The starting design is a 78-residue minibinder that sits against a vigilin-like protein from Euteleostomi, pairing one of its strands with a strand of the target. All structures and outcomes here are computed from models of the complex, and none is measured.

Target sequence: ENERTKDLIVEQRFHRTIIGQKGEKIKEVRDKFPEVIINFPDPSQKSDIVQLRGPKNEVEKCAKFLQKIIADLIENSFSLSVPIFKQFHKNIIGKGGANIKKVRL

Starting design: SKEEELAFLLKFRKFFDLIPDGDHLNVIVSKENAVKIASEYRAKSYTVESLSEREAKRIIRDVLLRMQELMAILEAEQ

Backbone model:
Amino acid sequence: ENERTKDLIVEQRFHRTIIGQKGEKIKEVRDKFPEVIINFPDPSQKSDIVQLRGPKNEVEKCAKFLQKIIADLIENSFSLSVPIFKQFHKNIIGKGGANIKKVRL
Amino acid sequence: SKEEELAFLLKFRKFFDLIPDGDHLNVIVSKENAVKIASEYRAKSYTVESLSEREAKRIIRDVLLRMQELMAILEAEQ
């Protein structure tokens, strides 16, 4: 009856940090608001939209709680842009065995 | 050697959240992890209190740019 979908604008670059490496950070929020579904966009999509769905009052409470967590994470982090050519991104970011293989001929 | 230096620097990847943006990487790193990077890269003991934002960003930038420089050098030697 009072179901609500609320979109939070959270720059996609922060999504991974908010979730946590083992999902531990987002788990705290999910546990506190079990009736609220929190959807992060697929990393392959360029979307800053984090969607909350659930009972209206719980969605509003969850949004405020999550926004405080996001603000705290950003405050306790350094953020900067570094000029790195696209050709090096994969090797610097590193995924699986590709990251060293090119260097070790 | 340059290969060994690159391998050393690449170990820091686990401390960064790196997001591609054109010919840039957007970098997010916790203050705690920045201390770990700075301490290991400079072979010096840092704490969250002793590592200024300016110095932390300089170190992080230096690490990433050096990775790129070494990759470019090693690729050209191929």
């Amino acid at each position: 009856e009072n179901e609500r979908t609320k979109d939070l604008i959270v720059e996609q670059r922060f999504h991974r940090t908010i979730i946590g490496q083992k999902g531990e950070k987002i788990k705290e929020v999910r546990d506190k608001f079990p009736e609220v579904i929190i959807n992060f966009p697929d990393p392959s999509q360029k979307s800053d939209i984090v969607q909350l769905r659930g009972p209206k009052n719980e969605v509003e409470k969850c949004a405020k709680f999550l926004q405080k967590i996001i603000a705290d994470l950003i405050e306790n982090s350094f953020s900067l842009s570094v000029p790195i050519f696209k050709q090096f991104h994969k090797n610097i970011i590193g995924k699986g065995g590709a990251n060293i293989k090119k260097v070790r001929l | 050697s340059k290969e060994e230096e690159l391998a050393f620097l690449l170990k820091f990847r686990k401390f960064f959240d790196l997001i591609p943006d054109g010919d840039h990487l957007n970098v997010i790193v916790s203050k705690e992890n920045a201390v770990k990077i700075a301490s290991e890269y400079r072979a010096k003991s840092y704490t969250v209190e002793s590592l200024s934002e300016r110095e932390a960003k300089r170190i992080i930038r230096d690490v990433l740019l050096r990775m790129q420089e070494l990759m470019a050098i090693l690729e050209a030697e191929q």

Binder Leu25, Val27 and Val29, on the second strand, form backbone hydrogen bonds with target Val82, Leu80 and Phe78. The binder's third helix covers those hydrophobic side chains and continues to target Phe88 and Ile92, while its first strand lies against target Arg13, Arg16 and Ile93. Each variant is made from the best design so far, called the template, and compared with it.

## Variant 1

Would p.Arg13Leu with p.Leu64Tyr likely compromise the binder's hold on the target? Yes, the predicted hold weakens, so the template stays.

In the binder's first helix, Leu13 still touches target Ile92 but cannot make arginine's hydrogen bond to the target Asn91 backbone. Binder Tyr64 reaches target Ile92 as binder Met67 loses it. Either the missing bond or crowding could be responsible.

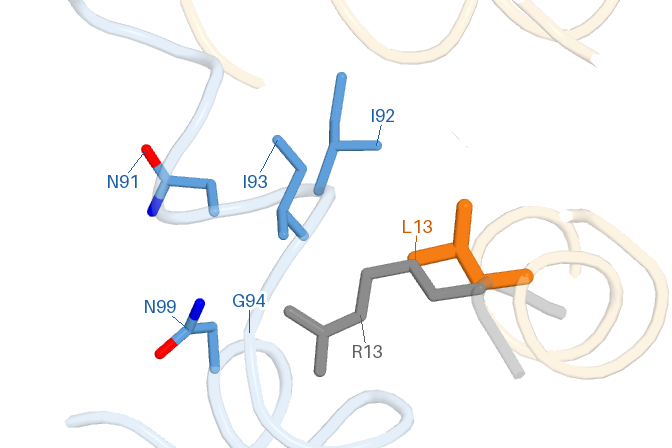
The p.Arg13Leu site, with the old side chain gray, the new one orange, and target residues including Asn91 and Ile92 blue. The close-ups each come from a single predicted structure, whose polar contacts are dashed; the description keeps to bonds found in a majority of the models.

## Variant 2

If the budget covers only variants that improve binding, does p.Gln68Asn qualify? It doesn't; predicted binding is about flat, and the change is set aside.

The shorter amide, on the third helix, keeps its hydrogen bond to the target Phe85 backbone, loses the one to target Pro83, and trades contact with target Phe88 for Phe85.

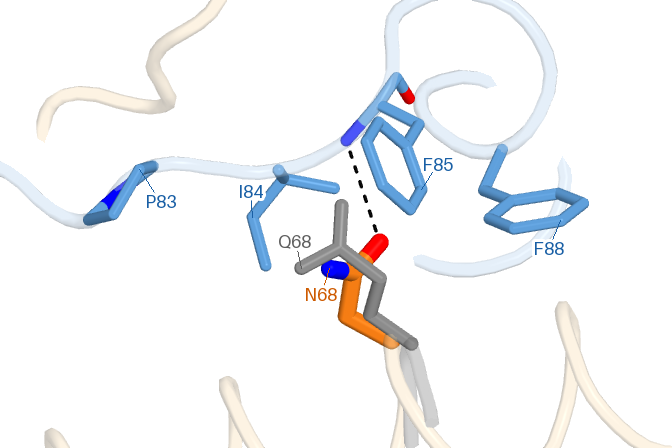
The p.Gln68Asn site beside target Pro83, Ile84, Phe85 and Phe88.

## Variant 3

Does the variant with p.Ile19Ser and p.Ile28Val lose or gain affinity? It gains predicted affinity and becomes the template.

Both strand residues shrink and ease away from target Arg13. Binder Ser19 only grazes it, while binder Val28 keeps target Phe14 and picks up Thr17. The backbone of binder Lys14 also bonds to target Gln21. Less hydrophobic bulk beside a charged arginine may help, though neither change is tested alone.

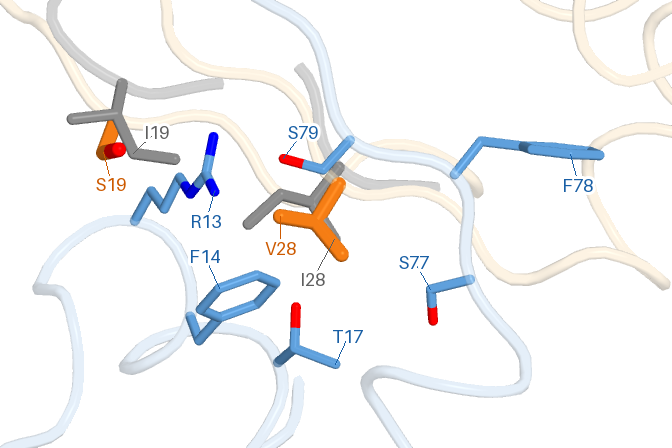
The p.Ile28Val and p.Ile19Ser sites with target Arg13, Phe14 and Thr17.

## Variant 4

Is it true that p.Asp17Ser with p.Leu18Ala would impair recognition of the target? True, modelled recognition is impaired, and the pair is dropped.

On the first strand, binder Ser17 preserves aspartate's contacts with target Arg16 and Thr17. Binder Ala18 gains a backbone bond to target Arg16 but no longer reaches target Ile92 and Ile93. That lost hydrophobic packing seems the likelier cause.

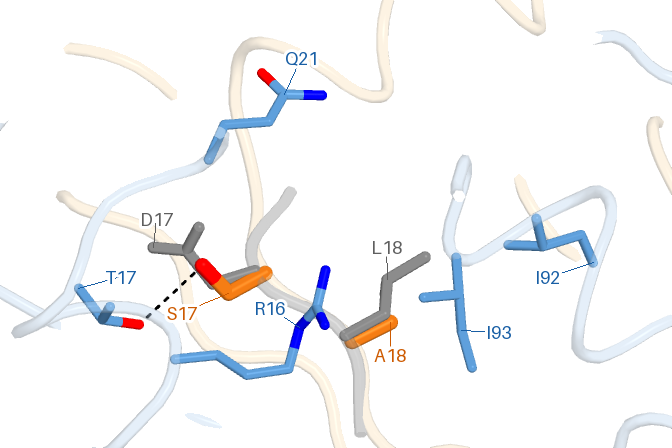
The p.Asp17Ser and p.Leu18Ala sites with target Arg16, Thr17, Ile92 and Ile93.

## Variant 5

What is the predicted binding consequence of p.Glu75Asn? None. The template stands.

Near the end of the third helix, binder Glu75 only brushes target Gln87 and Phe88. Asparagine rests against target Leu105 instead, apparently an even trade at the interface's rim.

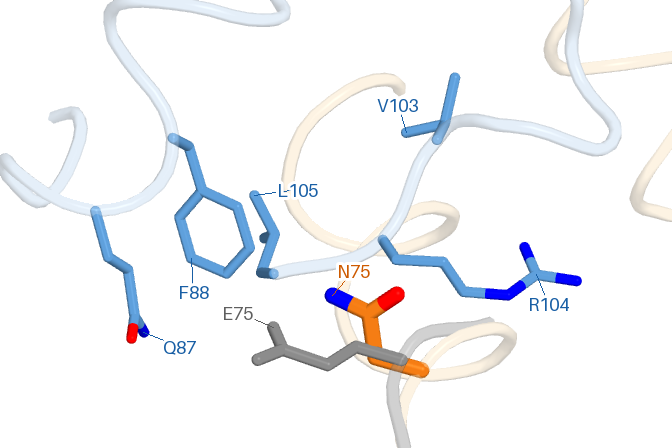
The p.Glu75Asn site near target Gln87, Phe88 and Leu105.

## Variant 6

Is the binder worse than the template after p.Asp17Ile and p.Glu75Tyr? Yes, it is predicted to bind far worse, and both are discarded.

The variant cannot be placed reliably on the target, so its contacts are unknown. Isoleucine cannot supply the side-chain hydrogen bond that aspartate or serine makes to target Thr17, but the tyrosine could also contribute.

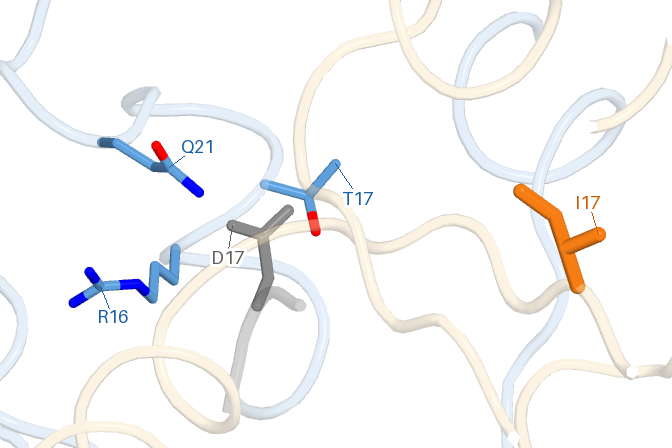
The p.Asp17Ile site, overlaid on the template's pose, with target Arg16, Thr17 and Gln21.

## Variant 7

Would p.Arg13Ser with p.Pro20Gln likely compromise the binder's hold? Unlikely; the predicted hold stays about the same, and the template is unchanged.

Binder Ser13 bonds to the backbone of target Ile92, where arginine bonds to that of Asn91. Binder Gln20 adds a hydrogen bond to target His89, while binder Asp23 loses target Phe85 and Lys86. These shifts may cancel out.

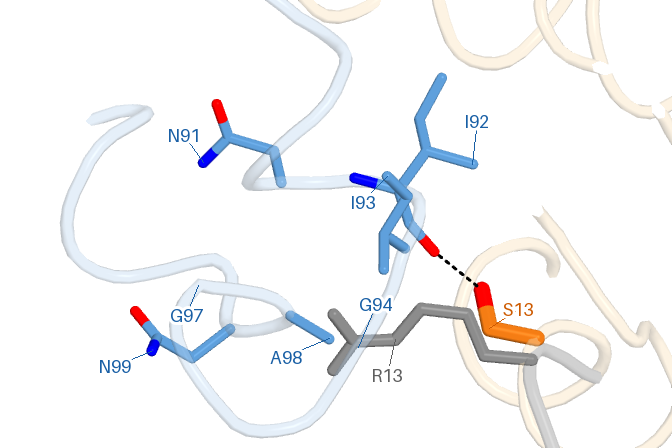
The p.Arg13Ser site with target Asn91, Ile92 and Ile93.

## Variant 8

With budget only for improved binding, does the combination of p.Glu3Arg, p.Leu18Tyr and p.Gln68Asn qualify? It qualifies; computed binding goes up, and all three enter the template.

Binder Tyr18 takes over leucine's packing against target Ile92 and Ile93, while binder Arg3 hardly reaches target Ile100. Binder Asn68 behaves as it does alone, where it is neutral. Elsewhere, binder Asn26 gains a hydrogen bond to target Ser81. The broad tyrosine ring is a plausible but unproven contributor.

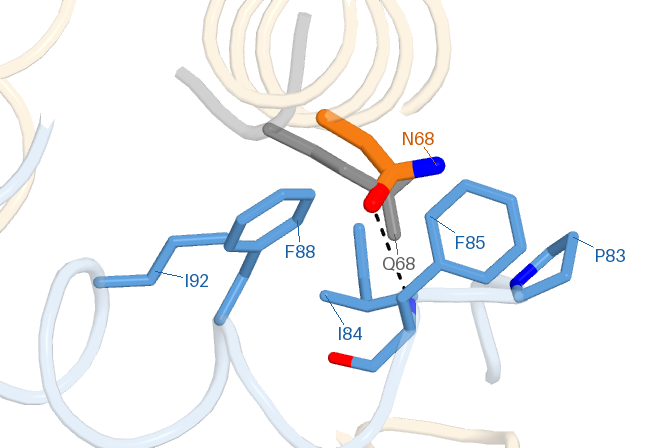
The p.Gln68Asn site among target Ile84, Phe85, Phe88 and Ile92.

## Variant 9

Is affinity lost or gained with p.Leu64Val and p.Glu75Trp? Predicted affinity falls, so neither is kept.

On the third helix, binder Val64 retains target Val82 and adds Ile84, and binder Trp75 meets target Phe88 as glutamate does. These contacts don't explain the decline. It may arise in the second strand, where binder Asn26 loses target Ser81 and binder Val27 stops packing against target Leu80.

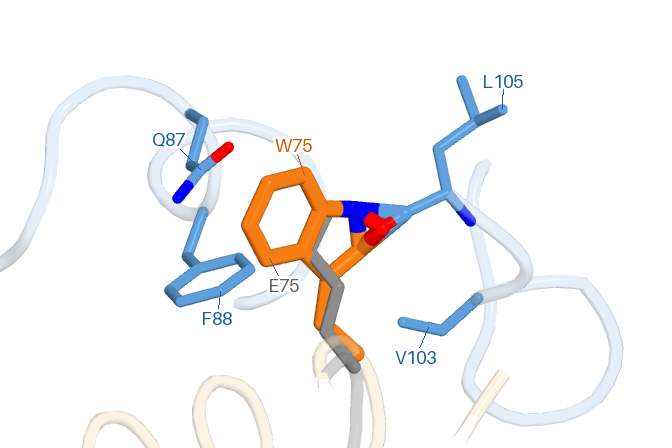
The p.Glu75Trp site near target Gln87, Phe88, Val103 and Leu105.

## Variant 10

Is it true that p.Met71Arg would impair recognition? Not true; predicted recognition improves, making this the template.

Methionine, on the third helix, touches target Phe88, Asn91 and Ile92, whereas arginine keeps only Asn91. Meanwhile binder Asp23 regains target Phe85 and Lys86, and the backbone of binder His24 bonds to target His89. A long, charged side chain may suit this edge and let the binder's loop settle.

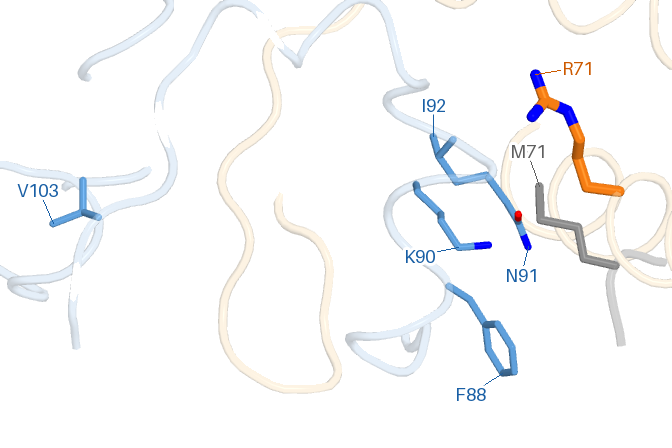
The p.Met71Arg site with target Phe88, Lys90, Asn91 and Ile92.

## Variant 11

What verdict describes the predicted binding consequence of p.Asp21Glu, p.Val27Tyr and p.Leu65Lys together? Decline. It is a large one, and the template stays.

Binder Glu21 loses aspartate's salt bridge to target Lys46, and binder Lys65 gives up leucine's packing against target Val82 and Ile84. Binder Tyr27 keeps the strand pairing but shifts its packing from target Leu80 to Val82. Charge probably suits this hydrophobic surface poorly, though any of the changes could matter.

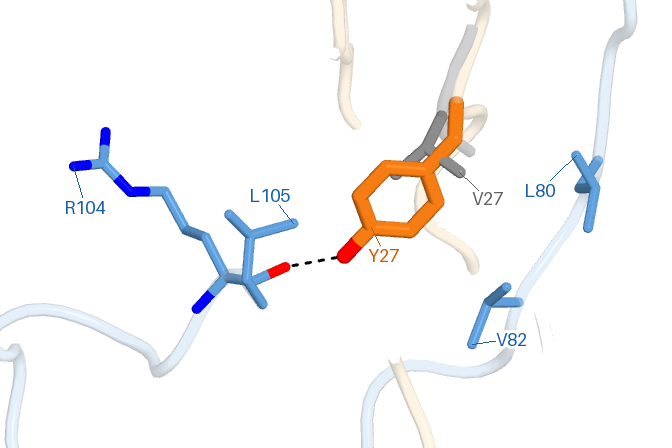
The p.Val27Tyr site beside target Leu80 and Val82.

## Variant 12

Is this a worse binder than the template after p.Asn26Phe? Yes, predicted binding is far worse, and the change is rejected.

Binder Asn26, within the paired strand, lies against target Arg13 and bonds to target Ser81. With phenylalanine, no dependable arrangement of the complex emerges. The ring cannot make that bond and may be too bulky.

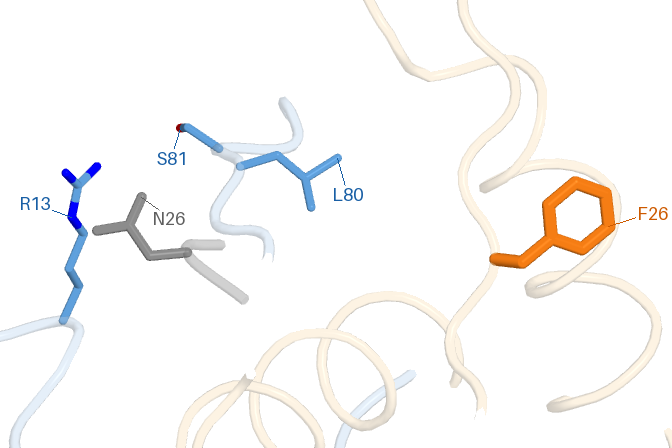
The p.Asn26Phe site, overlaid on the template's pose, with target Arg13, Leu80 and Ser81.

## Variant 13

Would p.Leu25His with p.Glu75Asp likely compromise the hold? Yes, the modelled hold weakens greatly, so the template remains.

Binder His25 keeps its backbone bond to target Val82 but moves from target His89 and Ile92 to Ile84 and Phe88. Binder Asp75, like glutamate, scarcely meets the target. The more polar ring within a hydrophobic patch is therefore the stronger suspect.

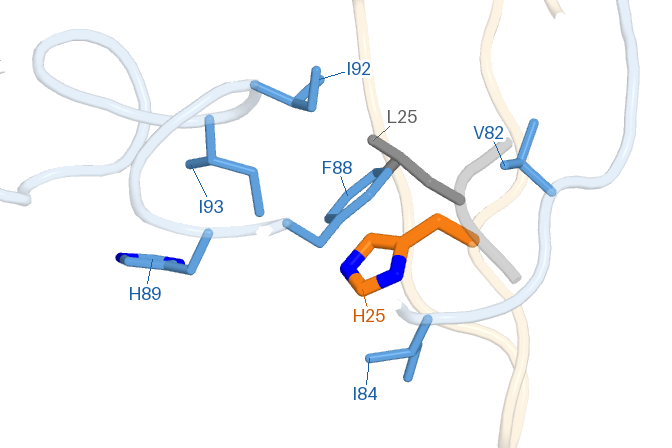
The p.Leu25His site among target Val82, Ile84, Phe88, His89 and Ile92.

## Variant 14

If only improved binding earns a place in the budget, does p.Lys14Gly with p.Tyr18Leu qualify? It doesn't; predicted binding goes down, and neither carries forward.

Binder Gly14 loses the backbone bond to target Gln21, perhaps because glycine loosens the first helix. Binder Leu18 keeps target Ile93 and gains a backbone bond to target Arg16, but loses target Ile92. This fits a preference for tyrosine without isolating it.

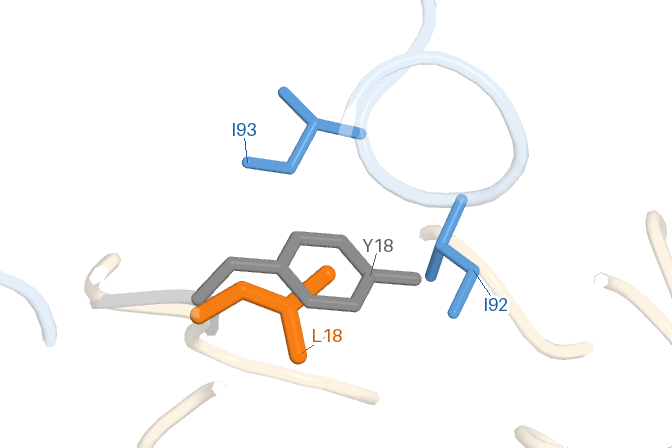
The p.Tyr18Leu site beside target Ile92 and Ile93.

## Variant 15

Does the variant with p.Arg13Ala, p.Ser19Val and p.Arg71Met lose or gain affinity? It loses a great deal of predicted affinity and is discarded.

Binder Ala13 forfeits arginine's bonds to the backbone of target Ile92 and Ile93. Binder Val19 still touches target Arg13, and binder Met71 recovers target Phe88 and Ile92, but the salt bridge to target Lys46 disappears. Undoing the favorable Arg71 probably explains part of the loss.

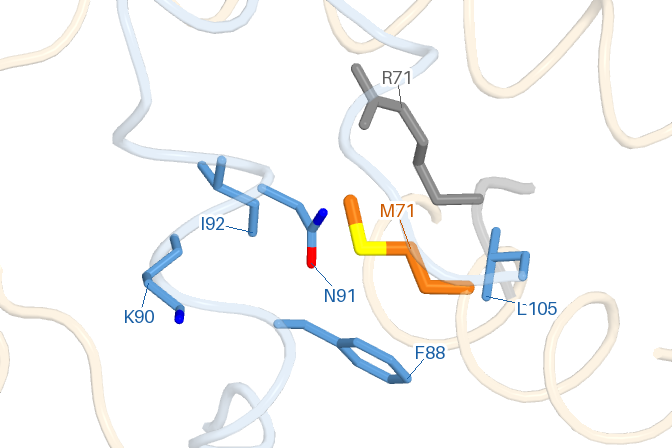
The p.Arg71Met site with target Phe88, Asn91 and Ile92.

## Variant 16

Is the binder worse than the template after p.Asn26Ile? Yes, it is expected to bind worse, and asparagine stays.

Isoleucine keeps the contact with target Arg13 but loses the hydrogen bond to target Ser81. Together with the phenylalanine result, this suggests that the site prefers a small polar side chain.

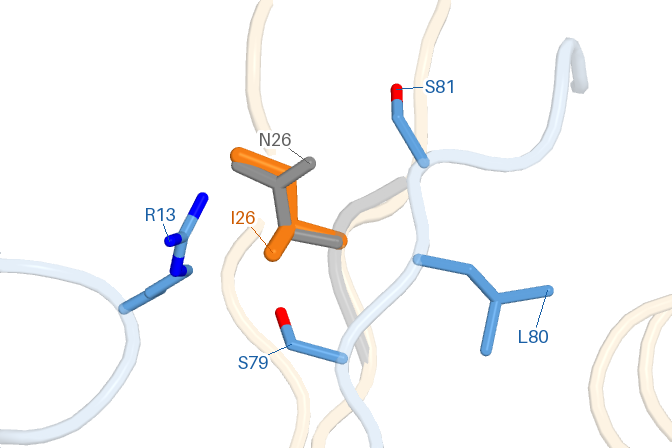
The p.Asn26Ile site with target Arg13, Ser79, Leu80 and Ser81.

## The resulting design

The best design is variant 10, predicted to bind far better than the start. It carries p.Glu3Arg, p.Leu18Tyr, p.Ile19Ser, p.Ile28Val, p.Gln68Asn and p.Met71Arg.

Final sequence: SKREELAFLLKFRKFFDYSPDGDHLNVVVSKENAVKIASEYRAKSYTVESLSEREAKRIIRDVLLRMNELRAILEAEQ

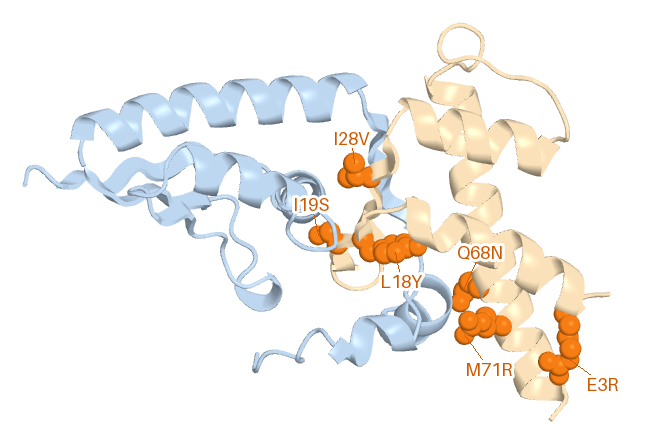
The final complex, with the target pale blue, the binder pale orange, and side chains that differ from the start as orange spheres.

The predictions favor a binder strand paired with target Phe78 through Val82, with aliphatic side chains at binder positions 25, 27 and 65 covering the target's hydrophobic surface. Single changes give the clearest preferences: binder Asn26 facing target Ser81, and arginine over methionine at binder position 71, beside target Asn91.

Combined changes point more tentatively to binder Tyr18 against target Ile92 and Ile93, smaller residues at binder positions 19 and 28, hydrogen-bonding side chains at 13 and 17, and binder Asp21 opposite target Lys46. Binder position 68 accepts either amide. The predictions disfavor hydrophobic replacements at binder position 26 and, less certainly, trimming position 18 or placing polar or charged groups at 25 and 65.